# Designing an antibody Fv against a Thermotogae endoribonuclease

The target is an endoribonuclease from Thermotogae.

Target sequence: MKKIHNPEGVPQPIGPYSISNIFENLIFLSGQLPVENGELIKGDIKKETELIIKNIKTILETAGSSLDCVLKTTVFLKNMDDFGDMNEIYGKYFKNNPPARSAIQVAKLPKDSDIEIELIAYKK

Starting antibody Fv, VH and VL: VH: EVQLVESGGGVVQPGGSLRLSCAASGFKLIDYVLSWIRQAPGKGLEWVSGIDDQDDTAYYRDSVKGRFTISRDNSRKTLYLQMNSLRAEDTAVYYCARITRSQTNGGLEIYWGQGTTVTVSS VL: DIVMTQTPLSLPVTPGEPASISCRSNQDLDTENGNTYFEWYLQKPGQSPRLLIYKVSNRDSGVPDRFSGSGAGTDFTLRISRVEAEDVGVYYCMQSHNILLTFGQGTKVDIK

In silico complex, binder last:
């Protein structure tokens, strides 16, 4: 049976989606946008990436997981020219035994964001 | 500094049209769910329409579907409600509302405008 | 479609005495993670609605502790332990599980 996991301390949904779902020991996260205090951060991909990963960390830790338990990430970029700067920050958080990853350039993201990251992790 | 100011209300005959505007200041429209909520004279609150904060998907109560259209212009910081084929039961004060769910406690936060009055009468 | 039914619709009260308002939903509002997005609002004459209670039982900041909310599933209650003259107005329940907000009909609370 799946469980909805919508922890406090991160952006909250109003629409037809959950922050995350847990099935057995697998955790599926909705795509995270770089939102701080209800406002989208744009124009600074390094700050945006770090904010997203901090939100991801909160979601995972409150679910009994951690960044080290991430199995797969998908990184959506508005502009692939941002890949290097995104990857610099991403690499600080995913350096040992890194998850599988896809990175793609997209036509448009929700809220007209520069970046979105979704992932799959497991519970410890 | 958050403000929502509605305009465009008035008196109109049944079958007529009005376009309501909601001028926003102090925040970016794209960051929030925006809604129109109305209150008929001496009656309760009624959600009319909303537009989500993800992809501008619009939602309507059944009684206004096909007659009302919600839209927003993020660059002009304005939310609109185009009301066509107006009926006497659409008579109400119409409030613009900014909606978000608190990250701290999960409570729904609604910031209300002052309202604009629509009267549909022959 | 979620329908919220308040009872009573009119509630005359005597200051200093308790008051209670019920709200019933036609659908179970509880979620598996324990978050039930159910609110109580007070609309005083000439004013916009003010949030009193969120997520069934949590008082909003600045709301007096004489207000309390309770309930689960389809049945929810707002209680005022000692009504004061300033508590007159129309009380609304609301659910906010998605963008389509649903209000109850309102309960008008007046001094006898």
């Amino acid at each position: 049976m799946k469980k909805i996991h919508n922890p406090e301390g991160v952006p909250q949904p109003i629409g037809p989606y959950s922050i995350s779902n847990i099935f057995e020991n697998l955790i599926f996260l909705s795509g995270q946008l770089p939102v701080e205090n209800g406002e989208l951060i744009k124009g600074d991909i390094k700050k945006e990436t770090e904010l997203i990963i901090k939100n991801i960390k909160t979601i995972l830790e409150t679910a009994g997981s951690s960044l080290d338990c991430v199995l797969k990430t998908t990184v959506f970029l508005k502009n692939m020219d941002d890949f290097g700067d995104m990857n610099e920050i991403y690499g600080k958080y995913f350096k040992n035994n890194p998850p599988a990853r896809s990175a793609i350039q997209v036509a448009k993201l929700p809220k007209d964001s520069d970046i979105e990251i979704e992932l799959i992790a497991y519970k410890k | 500094e958050v403000q929502l100011v509605e305009s465009g209300g008035g008196v109109v005959q049944p079958g007529g049209s009005l376009r309501l505007s909601c001028a926003a200041s102090g925040f970016k429209l794209i960051d929030y769910v925006l809604s129109w909520i109305r209150q008929a004279p001496g009656k309760g609150l009624e959600w009319v329409s909303g537009i989500d904060d993800q992809d501008d998907t619009a939602y309507y109560r059944d009684s206004v579907k096909g007659r009302f259209t919600i839209s927003r212009d993020n660059s002009r910081k304005t939310l609109y409600l185009q009301m066509n084929s107006l009926r006497a039961e659409d008579t109400a004060v119409y409030y613009c509302a900014r909606i978000t769910r608190s990250q701290t406690n999960g409570g729904l936060e609604i910031y209300w405008g002052q309202g604009t009055t629509v009267t549909v009468s022959s | 479609d979620i329908v919220m039914t308040q009872t009573p619709l009119s509630l005359p009260v005597t200051p200093g005495e308790p008051a209670s308002i019920s709200c019933r939903s036609n659908q179970d509002l509880d979620t598996e993670n324990g978050n039930t997005y159910f609110e109580w609002y007070l609309q005083k004459p000439g004013q916009s609605p003010r949030l009193l209670i969120y997520k069934v039982s949590n008082r909003d900041s600045g709301v007096p502790d004489r207000f309390s909310g309770s309930g689960a599933g389809t049945d929810f209650t707002l209680r005022i332990s000692r009504v004061e003259a300033e508590d007159v107005g129309v009380y609304y329940c609301m659910q906010s599980h998605n963008i389509l907000l649903t209000f109850g009909q309102g309960t008008k609370v007046d001094i006898k």

Every structure described here was modelled, and whether a mutation strengthened, weakened or preserved binding was also judged by computation, not by experiment.

## Arg101 in CDR-H3

The first mutant carried a single mutation, VH R101T. Residues are counted sequentially along each chain, and Arg101 sits in CDR-H3. In the parent sequence it packed against the target's Gln12, while its side chain hydrogen-bonded to the backbone of the target's Pro13. The model suggests that R101T leaves affinity for the target much lower than before, so Arg101 stayed. The modelled complex had no trustworthy arrangement, which means there were no new contacts to read. A likely reason is size: threonine is much shorter than arginine and may not cover the same ground.

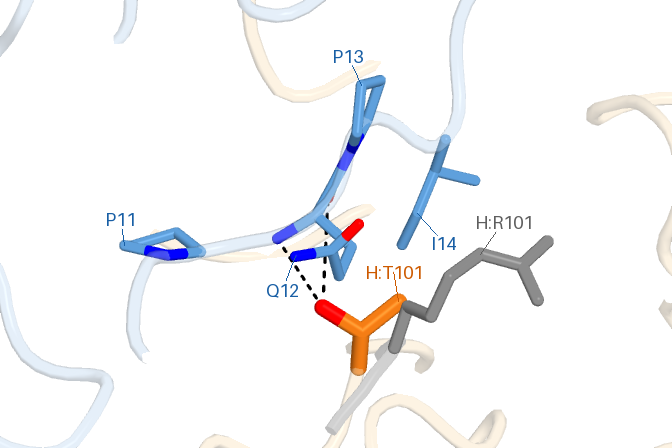
Close-up of VH R101T near the target's Gln12 and Pro13, with the old side chain in gray, the new one in orange and the target's residues in blue. The close-ups each come from a single predicted structure, whose polar contacts are dashed; some don't hold up in repeat predictions, and the text doesn't count them.

The second mutant changed the same residue, this time with VH R101V. The contacts at stake were again the packing on Gln12 and the hydrogen bond to the Pro13 backbone. The predicted effect of R101V on binding was strongly detrimental, and the parent sequence was unchanged. Once more the interface could not be modelled reliably. Valine is short like threonine, and it also lacks any polar group in its side chain, so it probably cannot replace the hydrogen bond.

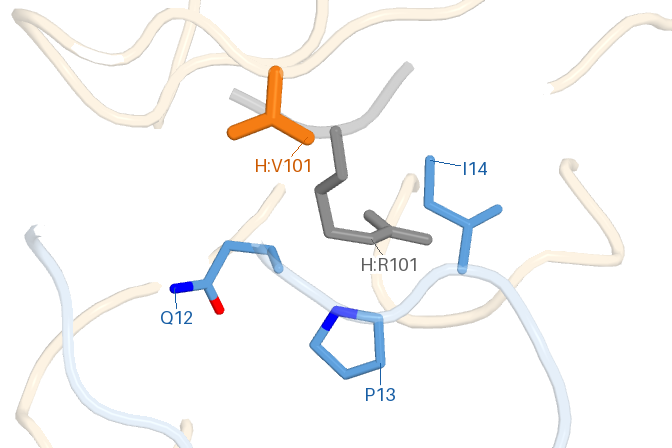
Close-up of VH R101V near the target's Gln12, Pro13 and Ile14.

## CDR-H3 and CDR-L3 around Ile14

The next mutant combined VH T100Q + VL N98G + VL I99V. Thr100 lies in CDR-H3, and Asn98 and Ile99 in CDR-L3. In the parent sequence all three did no more than graze the target's Ile14. With T100Q + N98G + I99V, the association of this binder with the target seems to improve, by the model's estimate, and all three mutations were carried forward. The side chain of Gln100 now hydrogen-bonded to the backbone of the target's Gly38. Gly98 touched Ile14 and Gly15 lightly, and Val99 still brushed Ile14. Glutamine's longer polar side chain may explain the new hydrogen bond, but the three mutations arrived together, so the gain cannot be assigned to any one of them.

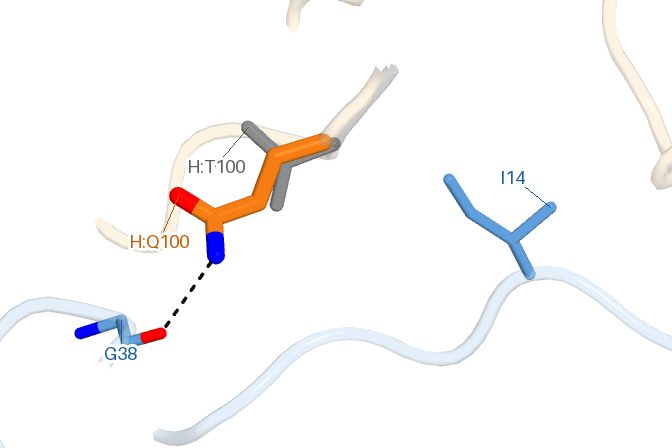
Close-up of VH T100Q near the target's Ile14 and Gly38.

## Gln103 and the Gly9 to Pro11 stretch

The following mutant joined VH V33A + VH Q103Y + VH T104N. Val33, in CDR-H1, packed on the target's Ile14. Gln103, in CDR-H3, did several jobs: its backbone paired with the backbone of the target's Gly9, it packed on Val10 and Pro11, and its side chain hydrogen-bonded to the backbone of Gly38. Its neighbor Thr104 made only slight contact with the target's Glu8. Applied to this binder, V33A + Q103Y + T104N is predicted to be severely detrimental to binding the target, and none of the three was kept. No dependable pose emerged. Alanine offers less hydrophobic surface than valine, and tyrosine is bulkier than glutamine, but this mutant alone cannot show which change mattered.

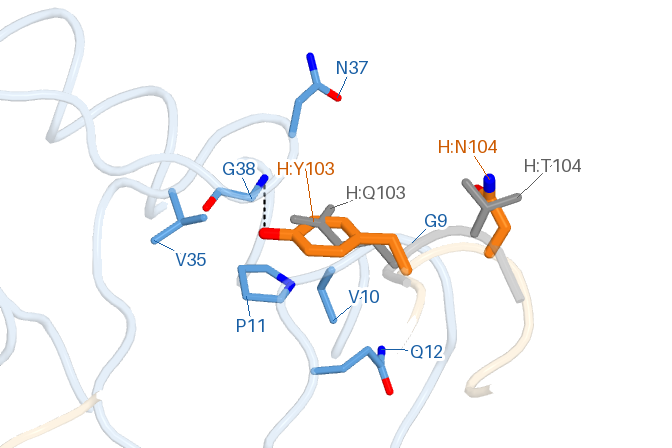
Close-up of VH Q103Y and T104N near the target's Gly9, Val10, Pro11 and Gly38.

A single mutation, VH Q103G, then tested that position by itself. The parent residue still had its backbone pairing with Gly9, its packing on Val10 and Pro11, and its side-chain hydrogen bond to the Gly38 backbone. Scoring of Q103G against the target places it far below the parent sequence in predicted binding, and Gln103 was retained. Here too, the model settled on no reliable complex. Glycine has no side chain to pack or to reach Gly38, which probably accounts for much of the loss.

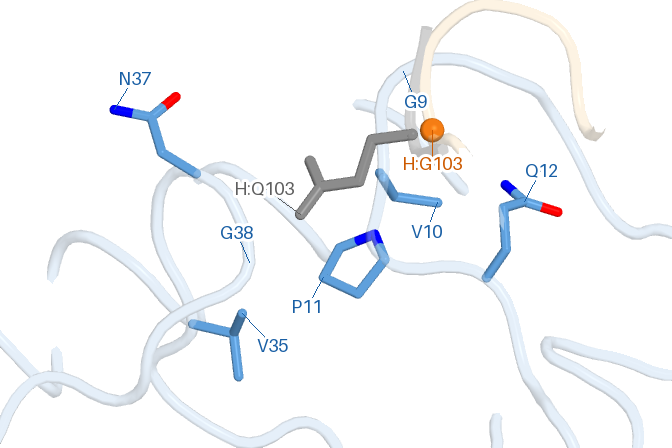
Close-up of VH Q103G near the target's Gly9, Val10, Pro11 and Gly38.

## The far end of CDR-H3

VH G107R came next, again alone. Gly107 lies late in CDR-H3 and had no lasting contact with the target. Predicted affinity class for G107R: improved. The mutation joined the parent sequence. Arg107 made no stable contact with the target either. The one recorded gain was elsewhere, where VL Asn33 in CDR-L1 now packed on the target's Ile4. The contacts do not explain how an arginine that stays clear of the target would help.

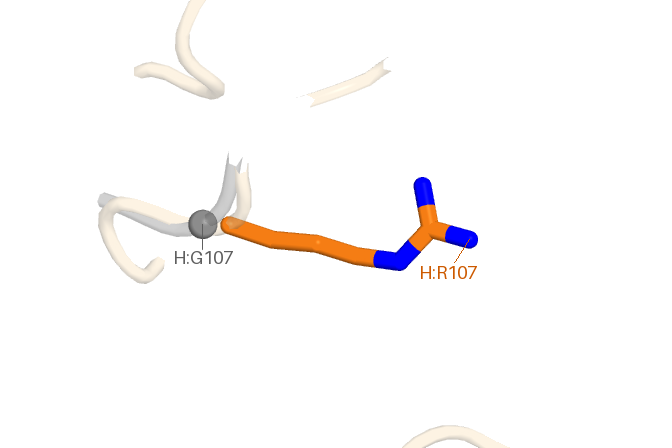
Close-up of VH G107R, with no target residue close enough to be drawn.

The next mutant combined VH I99L + VH G106R + VL Y37H. Ile99, in CDR-H3, skimmed Ile14; Gly106, beside the new Arg107, had no steady contact; and Tyr37, in CDR-L1, lightly touched Gln12. The model suggests that I99L + G106R + Y37H leaves affinity for the target higher than before, and all three were carried forward.

Arg106 now packed on the target's Asn6, Glu8 and Gln12 and hydrogen-bonded to Gln12. Leu99 still skimmed Ile14, while His37 lost its light touch. Around them, VH Leu108 packed on Ile14, VL Glu32 hydrogen-bonded to Asn6, and the side chain of VL Asn33 hydrogen-bonded to the backbone of Ile4. One contact disappeared, from VH Lys28 to the backbone of Leu40. A long, positively charged side chain plausibly suits a patch containing the negative Glu8, though the combination does not prove that Arg106 drove the gain.

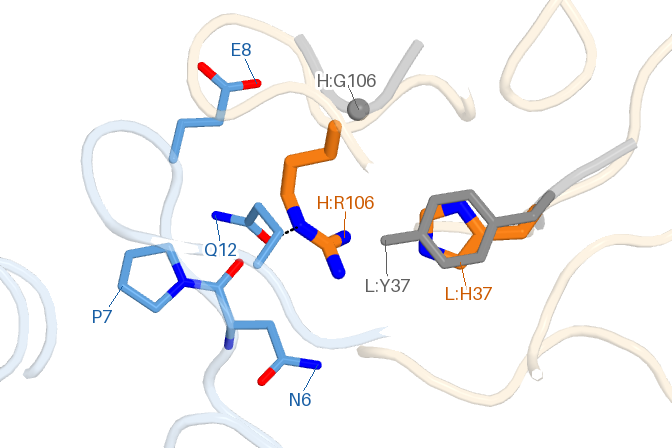
Close-up of VH G106R and VL Y37H near the target's Asn6, Glu8 and Gln12.

## Lys111 and CDR-H1 and CDR-H2

The following mutant brought together VH I30D + VH R106T + VL G98K. Ile30, in CDR-H1, packed on the target's Lys111 and hydrogen-bonded to it through its own backbone. Arg106 had the contacts just described, and Gly98 grazed Ile14. The predicted effect of I30D + R106T + G98K on binding was heavily detrimental, so the parent sequence stood.

Asp30 only skimmed Lys111, Thr106 kept its packing on Gln12 but lost Asn6 and Glu8, and Lys98 still grazed Ile14. VH Asp31 gained a salt bridge and a backbone hydrogen bond to Lys111, and Lys28 regained its bond to the Leu40 backbone, yet VH Asp53 lost its backbone hydrogen bond to Lys111 and VL Asn33 lost its packing on Lys3. Threonine's short, uncharged side chain probably explains the lost contacts at position 106, but the overall drop belongs to the whole set.

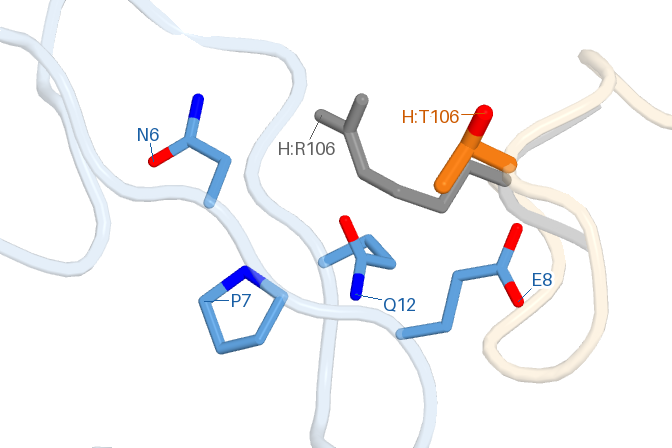
Close-up of VH R106T near the target's Asn6, Glu8 and Gln12.

VH D53S was tried by itself. Asp53, in CDR-H2, formed a salt bridge with the target's Lys111 and also hydrogen-bonded to it through its backbone. With D53S, the association of this binder with the target seems to deteriorate badly in the model, and Asp53 was kept. Ser53 merely brushed Lys111, and Ile30 lost its own backbone hydrogen bond there. Serine carries no negative charge to pair with the lysine, which is the likeliest reason.

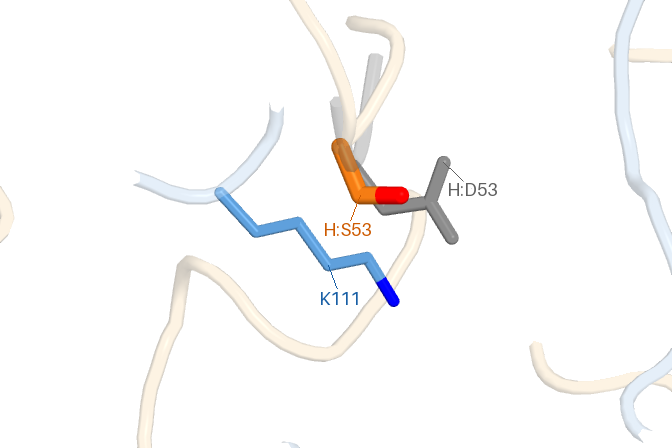
Close-up of VH D53S beside the target's Lys111.

## CDR-L3 and CDR-L2 on the light chain

VL G98S revisited the glycine in CDR-L3, which made slight contact with Ile14. Applied to this binder, G98S is predicted to be detrimental to binding the target, and the glycine stayed. Ser98 touched both Ile14 and Gly15 lightly, so the contacts do not account for the loss.

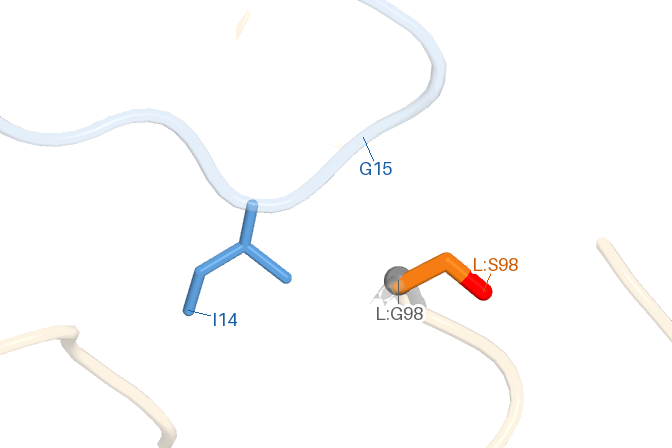
Close-up of VL G98S near the target's Ile14 and Gly15.

VL K55L changed a residue in CDR-L2. Lys55 had formed a salt bridge with the target's Glu8 in the starting design, but in the current parent sequence it only grazed that residue. Scoring of K55L against the target places it about level with the parent sequence in predicted binding, and the mutation was not carried forward. Leu55 made no steady contact. Leucine cannot pair with a negative charge, but with so little contact left there was probably little to lose.

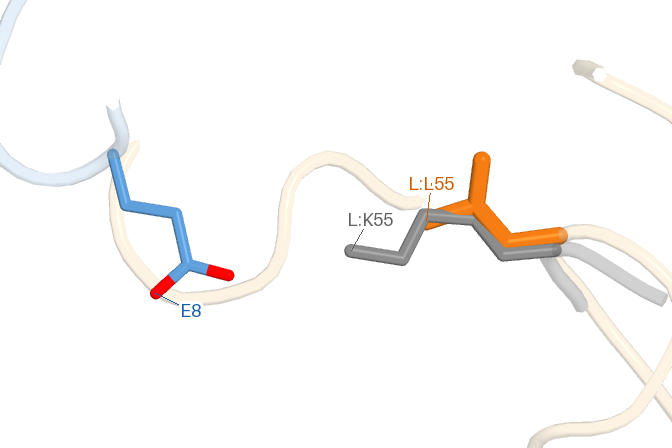
Close-up of VL K55L near the target's Glu8.

## Both arginines and the light-chain edge

The next mutant combined VH R101M + VH R106Q + VL E32H. Arg101 now packed on Gln12 and Ile14, Arg106 held Asn6, Glu8 and Gln12, and Glu32 hydrogen-bonded to Asn6. Predicted affinity class for R101M + R106Q + E32H: severely compromised. The parent sequence was kept.

Met101 preserved the packing of Arg101. Gln106 hydrogen-bonded to Gln12 and, through its side chain, to the Asn6 backbone, and it still packed on Glu8 and Gln12. His32 lost the bond to Asn6 and only touched Ile4, while Leu108 no longer packed on Ile14. Both arginine replacements remove a positive charge, a possible contributor that this mutant cannot separate from the change at Glu32.

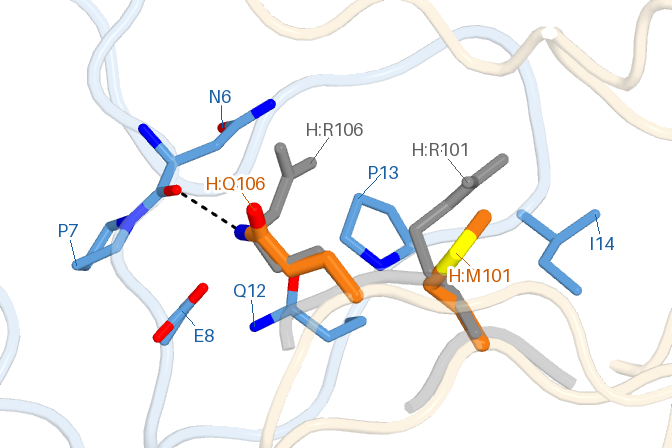
Close-up of VH R101M and R106Q near the target's Asn6, Glu8, Gln12 and Ile14.

VH D53F + VL T31A + VL N33S followed. Asp53 held Lys111 as before. In CDR-L1, Thr31 skimmed Ile4, while Asn33 packed on Lys3 and Ile4 and hydrogen-bonded through its side chain to the Ile4 backbone. The model suggests that D53F + T31A + N33S leaves affinity for the target far lower than before, and nothing was carried forward. No credible pose was found. Phenylalanine, like serine, lacks the charge to pair with Lys111, so D53F may well have contributed; the light-chain mutations remain untested on their own.

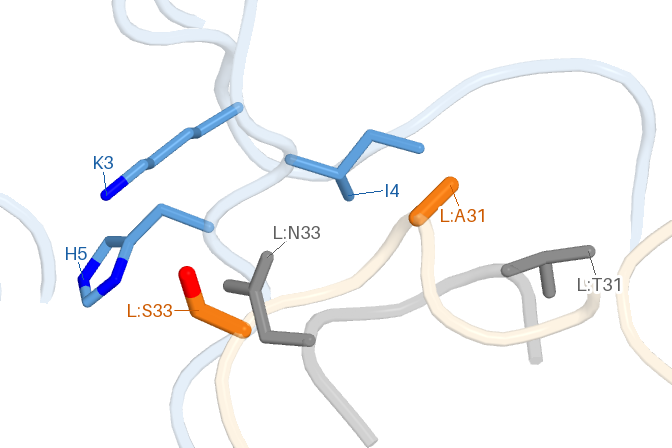
Close-up of VL T31A and N33S near the target's Lys3 and Ile4.

The last mutant joined VH R101K + VH L108W + VL G98V. Arg101 packed on Gln12 and Ile14, Leu108 packed on Ile14, and Gly98 grazed Ile14. The predicted effect of R101K + L108W + G98V on binding was strongly detrimental, and the parent sequence was retained. The model again gave no usable interface. Tryptophan is much larger than leucine and may not fit, but the three changes cannot be told apart.

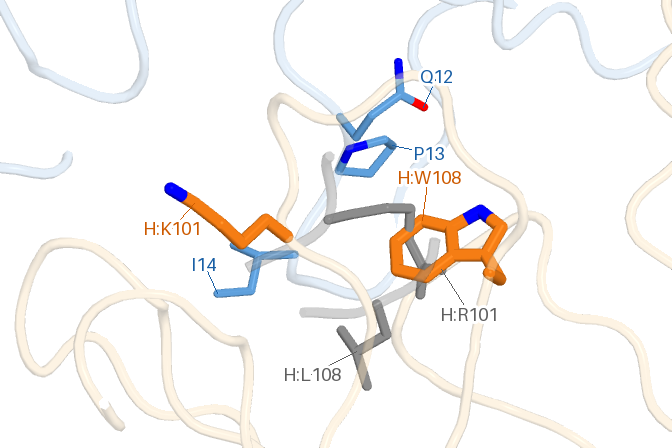
Close-up of VH R101K and L108W near the target's Gln12, Pro13 and Ile14.

## The overall best design

The overall best is the parent sequence that already held VH I99L, T100Q, G106R and G107R with VL Y37H, N98G and I99V. Its predicted binding is far better than that of the starting design.

Final sequence, VH and VL: VH: EVQLVESGGGVVQPGGSLRLSCAASGFKLIDYVLSWIRQAPGKGLEWVSGIDDQDDTAYYRDSVKGRFTISRDNSRKTLYLQMNSLRAEDTAVYYCARLQRSQTNRRLEIYWGQGTTVTVSS VL: DIVMTQTPLSLPVTPGEPASISCRSNQDLDTENGNTHFEWYLQKPGQSPRLLIYKVSNRDSGVPDRFSGSGAGTDFTLRISRVEAEDVGVYYCMQSHGVLLTFGQGTKVDIK

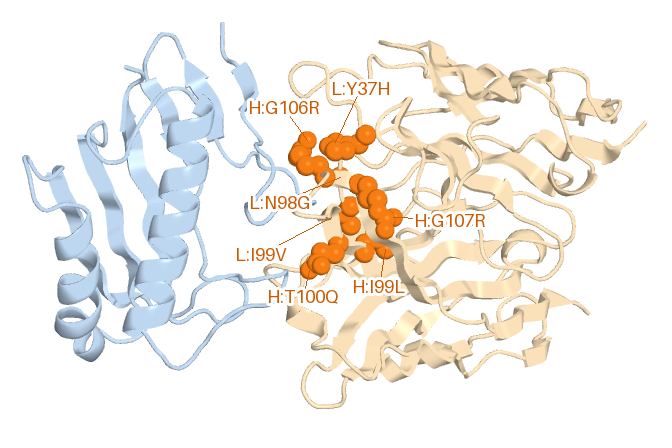
The whole final complex, with the target in pale blue, the binder in pale orange and the side chains that differ from the start as orange spheres.

## What this target wants from a binder

The predictions favor a negative charge facing the target's Lys111. VH Asp53 supplies it, and losing it was costly even as a lone change. On CDR-H3, Arg101 and Gln103 look least replaceable: short side chains at 101 and glycine at 103 each failed alone. Methionine and lysine at 101, and tyrosine at 103, appeared only in combinations that failed.

Near Asn6, Glu8 and Gln12, a long, positively charged residue such as Arg106 seems suitable, though it was never tested alone. Around Ile14, modest hydrophobic side chains such as Val33 and Leu108 fit the modelled contacts, with the same caution. On the light chain, Glu32 and Asn33 reach Asn6 and Ile4, and Gly98 is best left small, since even serine was predicted to weaken binding. Position 55 appears tolerant. The benefit of Arg107 is a reminder that a predicted gain need not come from a visible contact.

What to avoid, then, is trimming the long CDR-H3 side chains that touch the target, or removing the charge opposite Lys111.